Mutating a minibinder against endoribonuclease YbeY

The target was endoribonuclease YbeY from Peptoniphilaceae.

Target sequence: MIIQISNRQEDFQIDDELTSDIEKSIRICLLQELNDDNYEISLSFVSESEIRKLNSDYRDKDSVTDVLSFPLDDDFAIQTNLLGDIIICCKRAIEQAKEYNHSIKREIVYLVVHSMFHLLGYDHIDESDRIIMRNKEKSALKEIGIYKDEEFK

Starting minibinder: QDYIIFIFYNPETGTVSARLFAKGVIIILRLDLDTDEPPEVIYSKKKPKVSDERFEELREILAEALAEAREEVRKALQ

Predicted starting complex, target first:
């Protein structure tokens, strides 16, 4: 498993504890769904302006969002173990943590886990898919064991 | 500026990689720290609306940024 991290923002410090929790969380998602962790993932922490540009360019939404997931199409990849990119806006994660009364680290880990299931091909367009994806997210977060159970809502 | 470039250093593999995102374009290149070989293309996708000339321009921009990042890492390790 290779996780490449780029930090391009200063709204929240990305420390070694959070990085370790993210790596554990990604490995748990891969083992749960694929029974194999021999994959490469890129994770970038960006500003509101950067994620707004990406959201506009790739989603046709000129707005800030909390996370974007870019699964890579195998037809254009030379390496087949490259899963994709996760892009997180820390400013939005801070605001959402405050809104939901969670720690910021818990919110970032949640966004990573949520994005991993999108990279693995899950979505939440209809209700049955949403329930399946949410249950898998909860299972992964519980196995991670990073936060108290009452912090996972 | 109509693109975003992410640079990653992997000390375990001794590589530097870069991702470029622009409208309708995703490019990923990688360089080895220990050689002067040209960048390896890891991923290269453009939507049909993007001209070949624009796509090649973006690839060249990314290759330059990656080569610069490799030199910065080499200097930091000396």
């Amino acid at each position: 498993m290779i996780i490449q991290i780029s930090n391009r923002q200063e709204d929240f410090q990305i420390d070694d504890e959070l990085t370790s929790d993210i790596e554990k969380s990604i490995r748990i998602c891969l083992l749960q769904e694929l029974n194999d962790d021999n994959y490469e993932i890129s994770l970038s922490f960006v500003s509101e302006s950067e994620i707004r540009k990406l959201n506009s360019d790739y989603r046709d939404k000129d707005s800030v969002t909390d996370v974007l997931s870019f699964p890579l199409d195998d037809d254009f990849a030379i390496q087949t173990n490259l899963l994709g990119d996760i892009i997180i806006c820390c400013k939005r994660a801070i605001e959402q943590a405050k809104e939901y009364n969670h720690s910021i680290k818990r919110e970032i880990v949640y966004l990573v886990v949520h994005s991993m299931f999108h990279l693995l091909g899950y979505d939440h367009i209809d209700e049955s898919d949403r329930i399946i994806m949410r249950n898998k997210e909860k299972s992964a977060l519980k196995e991670i064991g990073i936060y108290k159970d009452e912090e996972f809502k | 500026q109509d693109y975003i470039i992410f640079i990653f250093y992997n000390p375990e593999t001794g590589t530097v990689s870069a991702r470029l995102f622009a409208k309708g374009v995703i490019i990923i290149l990688r360089l080895d720290l220990d050689t002067d070989e040209p960048p390896e293309v890891i991923y290269s996708k453009k939507k049909p609306k993007v001209s070949d000339e624009r796509f090649e321009e973006l690839r060249e921009i990314l290759a330059e940024a990656l080569a610069e990042a490799r030199e910065e890492v080499r200097k930091a390790l000396q």

All the structures and binding effects described here were predicted by computation, and none was measured.

1. The binder mutation F21→A was predicted to diminish binding sharply. In the starting design, F21 on the binder's second strand lay against target residues L54, Y58, F70 and D85. With alanine there, the complex could not be modelled reliably. A methyl group probably left too much of this largely hydrophobic patch unfilled, and the starting design remained the baseline.

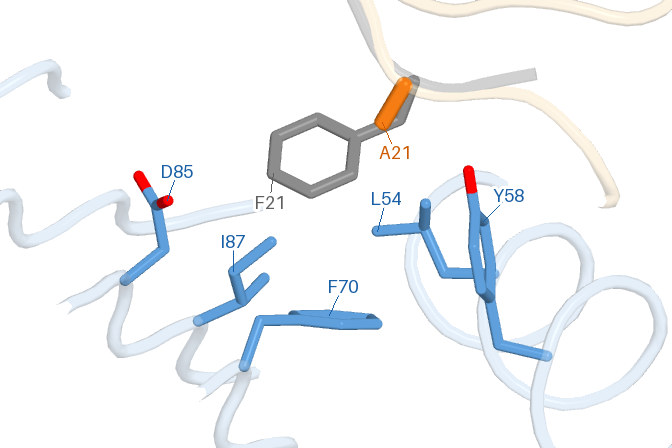
F21→A near target L54, Y58, F70 and D85, with the mutant laid onto the earlier design's pose, the old side chain gray, the new one orange and target residues blue. Each close-up shows one of several predicted models, with close polar atoms joined by dashes; the discussion ignores those that don't recur across predictions.

2. Together, R19→Y, I26→V and Y43→R had a strongly negative predicted effect. Binder R19 had formed salt bridges with target E40 and D85, I26 had touched target Y58, and Y43 had nestled against the target loop at L72, D73, F76 and A77. The mutant had no dependable placement, so the lost charge, the trimmed side chain and the missing ring all remained suspects.

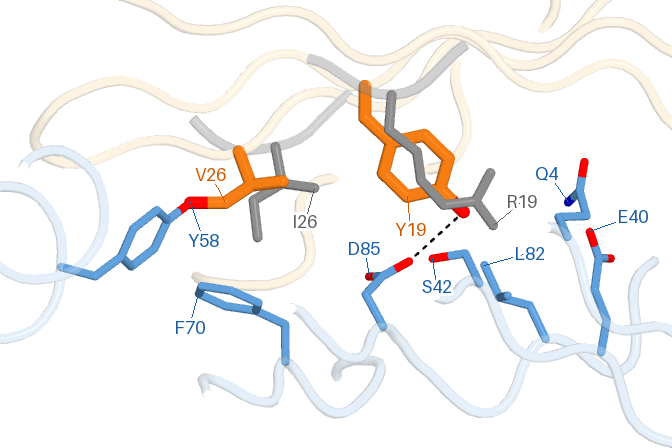
R19→Y and I26→V with target E40, S42, Y58 and D85.

3. With F21→Y, I42→P and K45→V, the modelled interface deteriorated. Binder Y21 hydrogen-bonded to target D85 but left target Y58. Position 42 lost its backbone hydrogen bond with target I78, plausibly because proline has no amide hydrogen and fits poorly in strands. Binder V45 traded target F76 for F70, L72 and a backbone bond to D73, which apparently did not compensate.

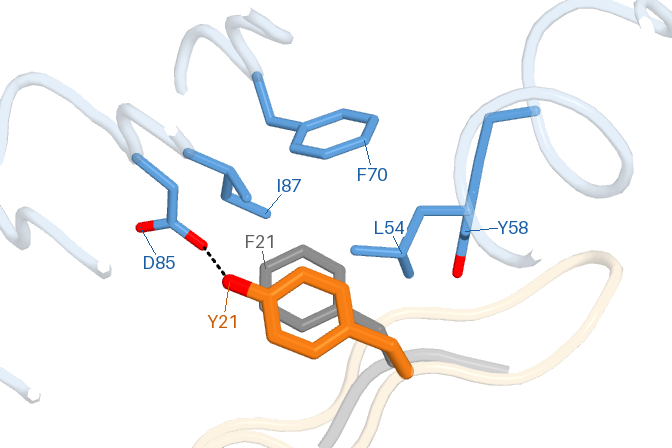
F21→Y among target L54, Y58, F70, D85 and I87.

4. K23→T was predicted to impair binding. From a binder loop, the lysine had rested against D57 on a target helix, whereas threonine only grazed target D57 and Y58. A long, positively charged side chain probably suited this acidic neighbour better than a short, neutral one.

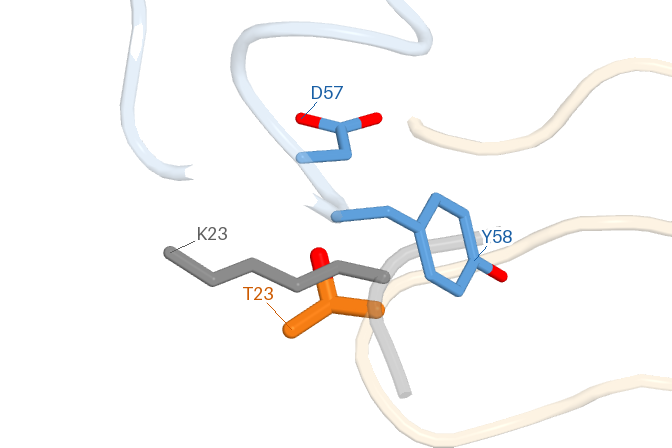
K23→T beside target D57 and Y58.

5. The predicted effect of F21→H was negative. Histidine kept the packing against target L54, Y58 and F70 and hydrogen-bonded to D85, while farther away binder S44 lost its backbone bond with target F76. The site seemed to value the larger, nonpolar phenyl ring above a polar partner for its aspartate.

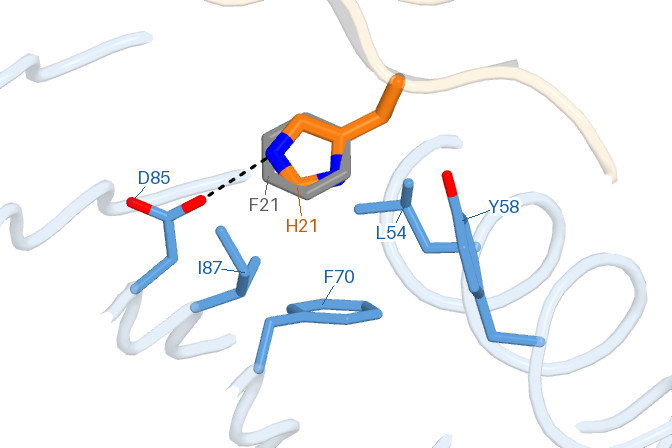
F21→H with target L54, Y58, F70 and D85.

6. A mutant carrying F8→L, K23→R and V41→F was predicted to diminish binding. There were local gains: binder R23 made salt bridges with target D57 and D60, and F41 settled against target I78. However, binder L8 no longer reached target S42, R19 lost its salt bridge to target E40, and Y43 and S44 let go of target F76. These losses may have outweighed the gains, though no individual mutation could be blamed.

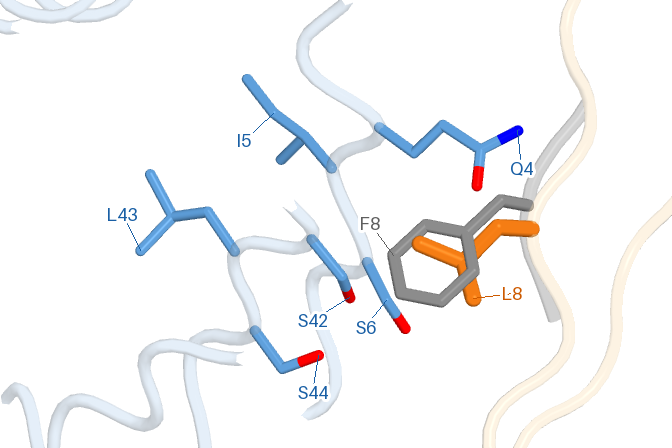
F8→L facing target Q4, I5, S6 and S42.

7. The combination of N10→I, A22→S and I28→W was predicted to improve binding. Binder positions 10 and 28 had hardly met the target; now I10, on the first strand, leaned on target Q4, and W28, on the third, on target L82. Binder S22 kept the backbone hydrogen bond to target Y58. Added nonpolar contact may have paid for binder R19 losing target E40 and S42, but the mutations' shares could not be separated. All three entered the baseline.

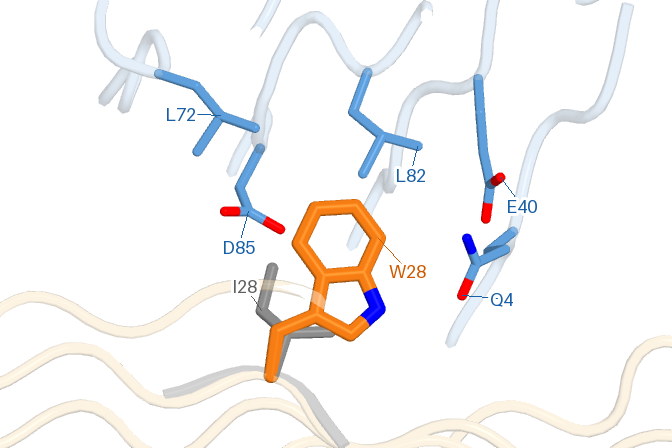
I28→W near target E40, L72, L82 and D85.

8. The modelled interface deteriorated badly with F8→T, I10→V and F21→Y. Binder F8 had spanned target Q4, I5, S6 and S42, but threonine reached only Q4, which binder V10 also still touched. Binder Y21 hydrogen-bonded to target D85 while losing L54, and binder I4 and K23 slipped off target E50 and D57, respectively. Thinner coverage of both the target's strands and its helix was a likely cause.

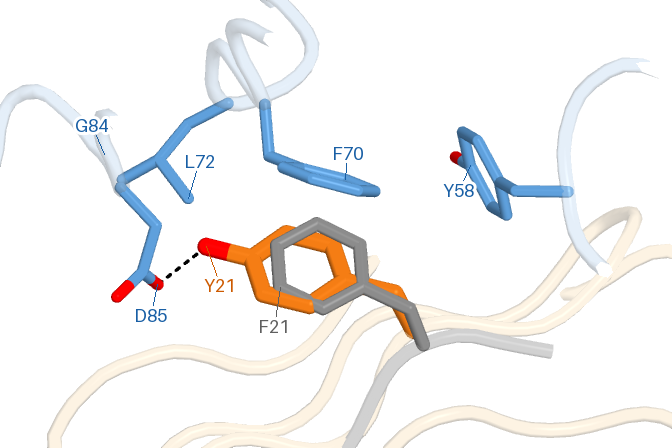
F21→Y with target Y58, F70 and D85, the old binder laid onto the new pose.

9. W28→A was predicted to boost binding greatly. Alanine gave up the tryptophan's contact with target L82 and made no lasting contact itself. The gains lay on the binder's fourth strand, where V41 met target I78, I42 met target T80, and S44 formed a backbone hydrogen bond with target F76. Removing bulk may have let that strand and the target loop settle together, even as binder F8 and S17 lost contacts with target S42 and Q4. This mutant became the baseline, with I10 and S22 retained.

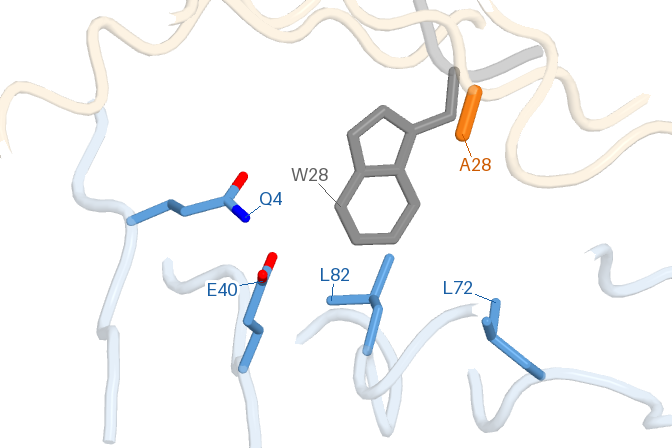
W28→A near target Q4, E40, L72 and L82.

10. For D2→N, T13→L and V25→A, the predicted effect was strongly negative. Binder position 2 still only brushed target K53, L13 gained packing against target I2, and A25 preserved the backbone bond to target Y58. The bond between binder S44 and target F76 disappeared, but the contacts at the mutated sites did not explain so large a decline.

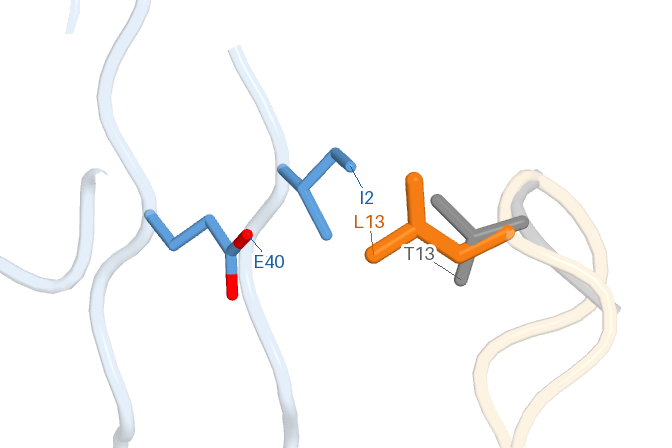
T13→L with target I2 and E40.

11. F6→D was predicted to impair binding severely. The phenylalanine, on the binder's first strand, had sat among target R8, S44, V46 and I87, and no trustworthy bound arrangement emerged without it. Aspartate could in principle pair with the arginine, but losing the ring and burying a charge beside valine and isoleucine probably cost far more.

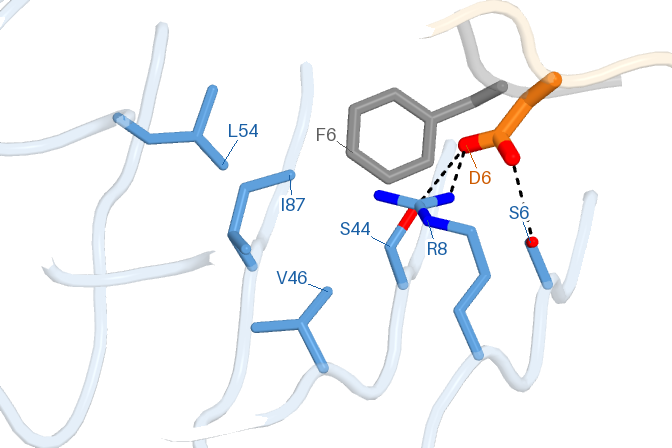
F6→D among target R8, S44, V46 and I87.

12. With I10→R, the modelled interface deteriorated markedly. In the baseline, binder I10 lay against both I2 and Q4 of the target, and arginine kept only Q4. Elsewhere, binder Y43 lost its hold on target D73, and S44 its bond with target F76. A compact hydrophobic residue seemed a better match for target I2 than a flexible, charged one.

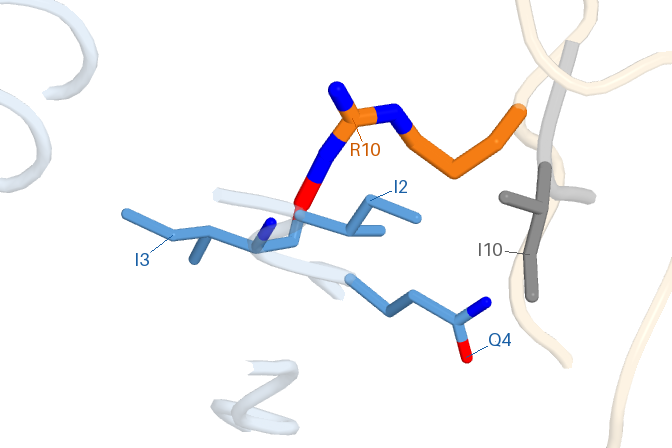
I10→R alongside target I2, I3 and Q4.

13. K45→I had a large negative predicted effect. The lysine, on the binder's fourth strand, had formed a salt bridge with target D73 while lying against target F76. Isoleucine scarcely reached F76, and binder Y43 and V41 lost target D73 and I78, respectively. Lysine probably fitted because it offered both a charged tip for the acid and a long hydrocarbon stem for the ring.

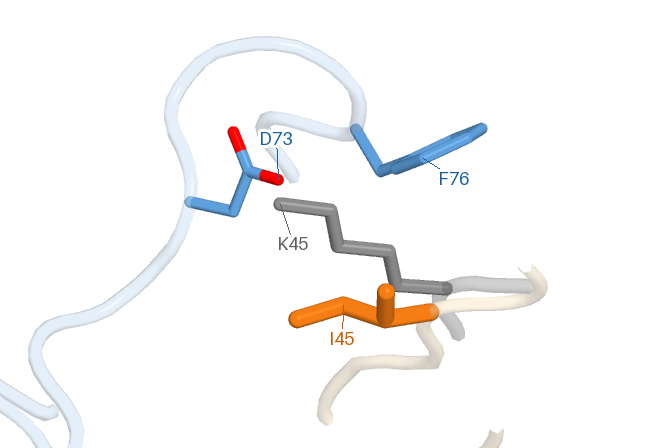
K45→I beside target D73 and F76.

14. Q1→H, I7→M and F8→W were together predicted to diminish binding substantially. Binder positions 1 and 7 stayed marginal, while W8 kept the old packing, added target S42 and hydrogen-bonded to the backbone of target Q4. Yet binder I42 and S44 lost their backbone bonds with target I78 and F76. The bigger ring may have shifted the binder off that loop, although it was not tested alone.

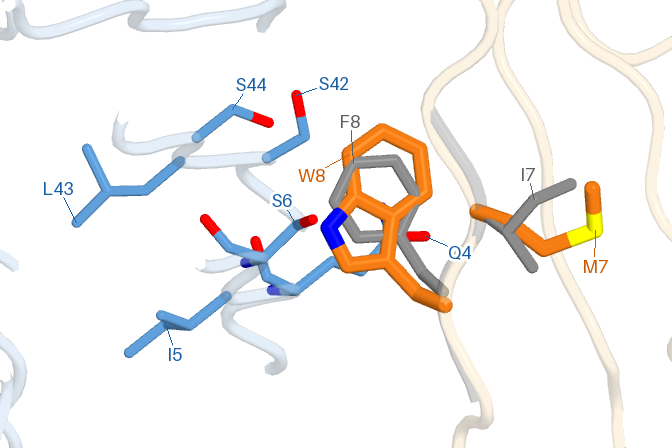
F8→W and I7→M with target Q4, I5, S6 and S42.

15. The mutant with E12→K, S22→A and K46→R was predicted to impair binding. Binder E12, in a loop, had pressed against target I2, whereas lysine only skimmed target M1 and I2. Position 22 kept its backbone bond to target Y58, and position 46 had no stable contact before or after. The looser fit at position 12 was a possible cause, but it was not isolated.

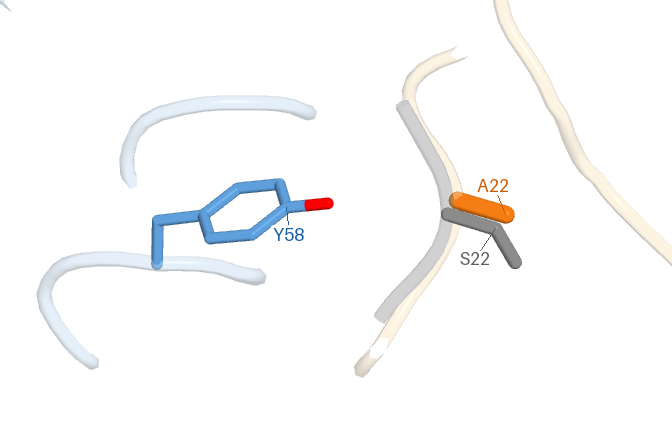
S22→A next to target Y58.

16. Under R19→L, V25→R and Y43→W, the modelled interface deteriorated steeply. Binder L19 could not maintain the arginine's hydrogen bond to target Q4 or its salt bridge with D85. Binder R25 picked up that salt bridge, but positions 21, 22 and 25 all lost target Y58. Binder W43 exchanged target D73 and A77 for T80. Supplying the charge from another strand apparently could not offset this disruption.

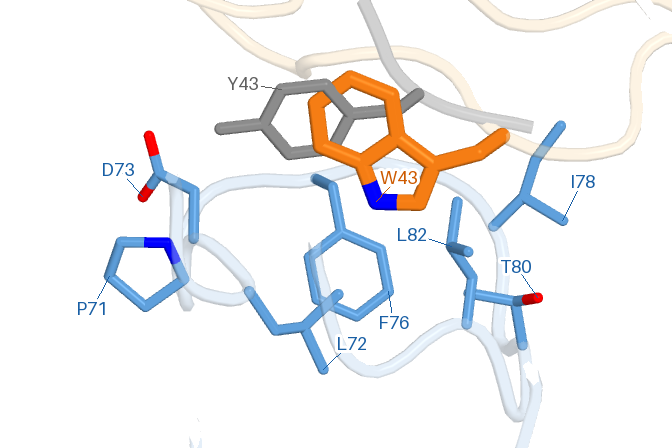
Y43→W with target L72, D73, F76 and T80.

17. K23→R, I42→A and Y43→V were predicted to diminish binding greatly. Binder R23 formed a salt bridge with target D57, but A42 and V43 were left with only glancing contact at the target loop. The backbone bonds to target F76 and I78 vanished, as did binder K45's salt bridge with target D73. The broad tyrosine ring may have been bracing this whole stretch.

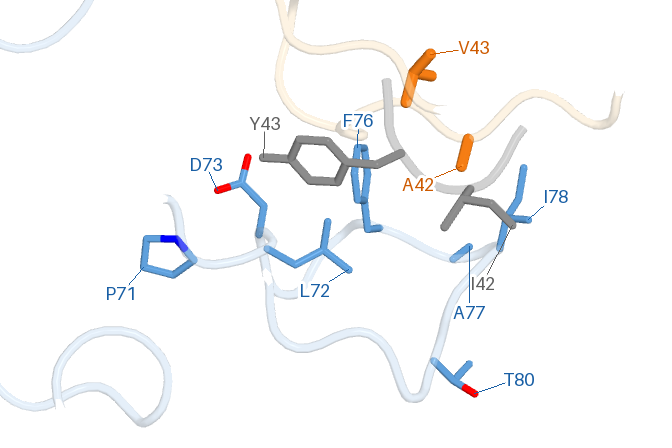
Y43→V and I42→A with target L72, D73, F76, A77 and I78.

18. The predicted effect of Y3→R, R19→Q and F21→Y was heavily negative. Binder Y3 had been peripheral, near target K53, but R19 and F21 had both engaged target D85. Removing the charge and adding a hydroxyl around that residue may have unsettled the site, although the mutant's position was too uncertain for new contacts to be read.

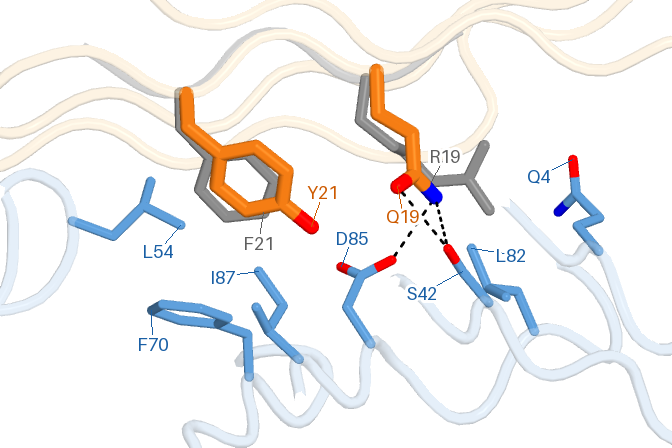
F21→Y and R19→Q with target Q4, L54, F70 and D85.

19. I10→L was predicted to impair binding. Leucine kept target Q4 but lost I2, and binder I42 and S44 lost their backbone bonds to the target loop, despite new contacts elsewhere with target Q4, S6 and S42. Since leucine and isoleucine are isomers, shape probably mattered here: isoleucine branches closer to the backbone and is well suited to strands.

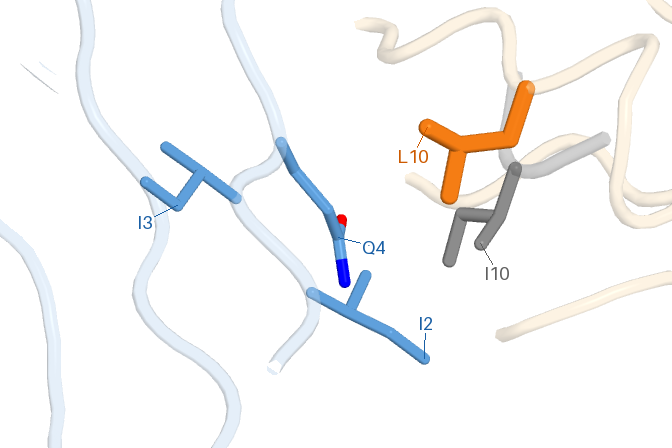
I10→L alongside target I2, I3 and Q4.

The best design overall was mutant 9, which differed from the start by N10→I, A22→S and I28→A. It was predicted to bind far better than the starting design, and its interface was modelled with confidence.

Final sequence: QDYIIFIFYIPETGTVSARLFSKGVIIALRLDLDTDEPPEVIYSKKKPKVSDERFEELREILAEALAEAREEVRKALQ

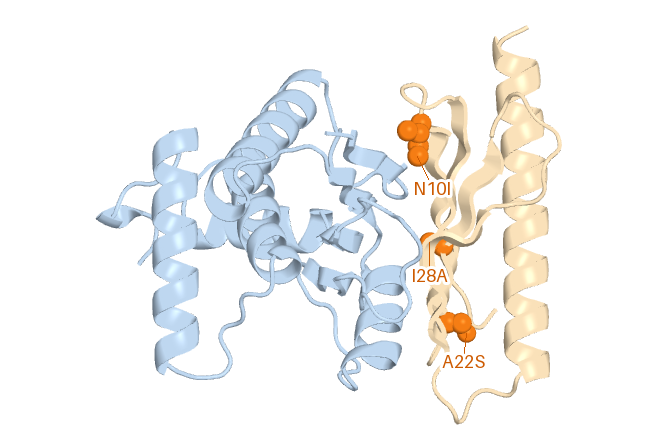
The whole final complex, with the target pale blue, the binder pale orange and the side chains that differ from the start as orange spheres.

Against this target, the predictions favored phenylalanine at binder positions 6 and 21, the former facing target V46 and I87 and the latter L54, Y58 and F70. Along the target's first strand they favored isoleucine at binder position 10 over leucine or arginine. Binder F8 lay along the same strand, though its replacements were only tried alongside other mutations. Long, positive side chains suited the target's acids, with binder R19 at D85, K23 at D57 and K45 at D73, and the evidence was most direct for the lysines.

The predictions also favored a close fit between the binder's fourth strand and the target loop from L72 to T80, carried by binder Y43 and the backbone hydrogen bonds of I42 and S44. That fit was fuller with alanine than with tryptophan at binder position 28. The things to avoid were bulk at that position, smaller or more polar replacements for the central phenylalanines, and new local contacts that came at the expense of backbone pairing with the target loop.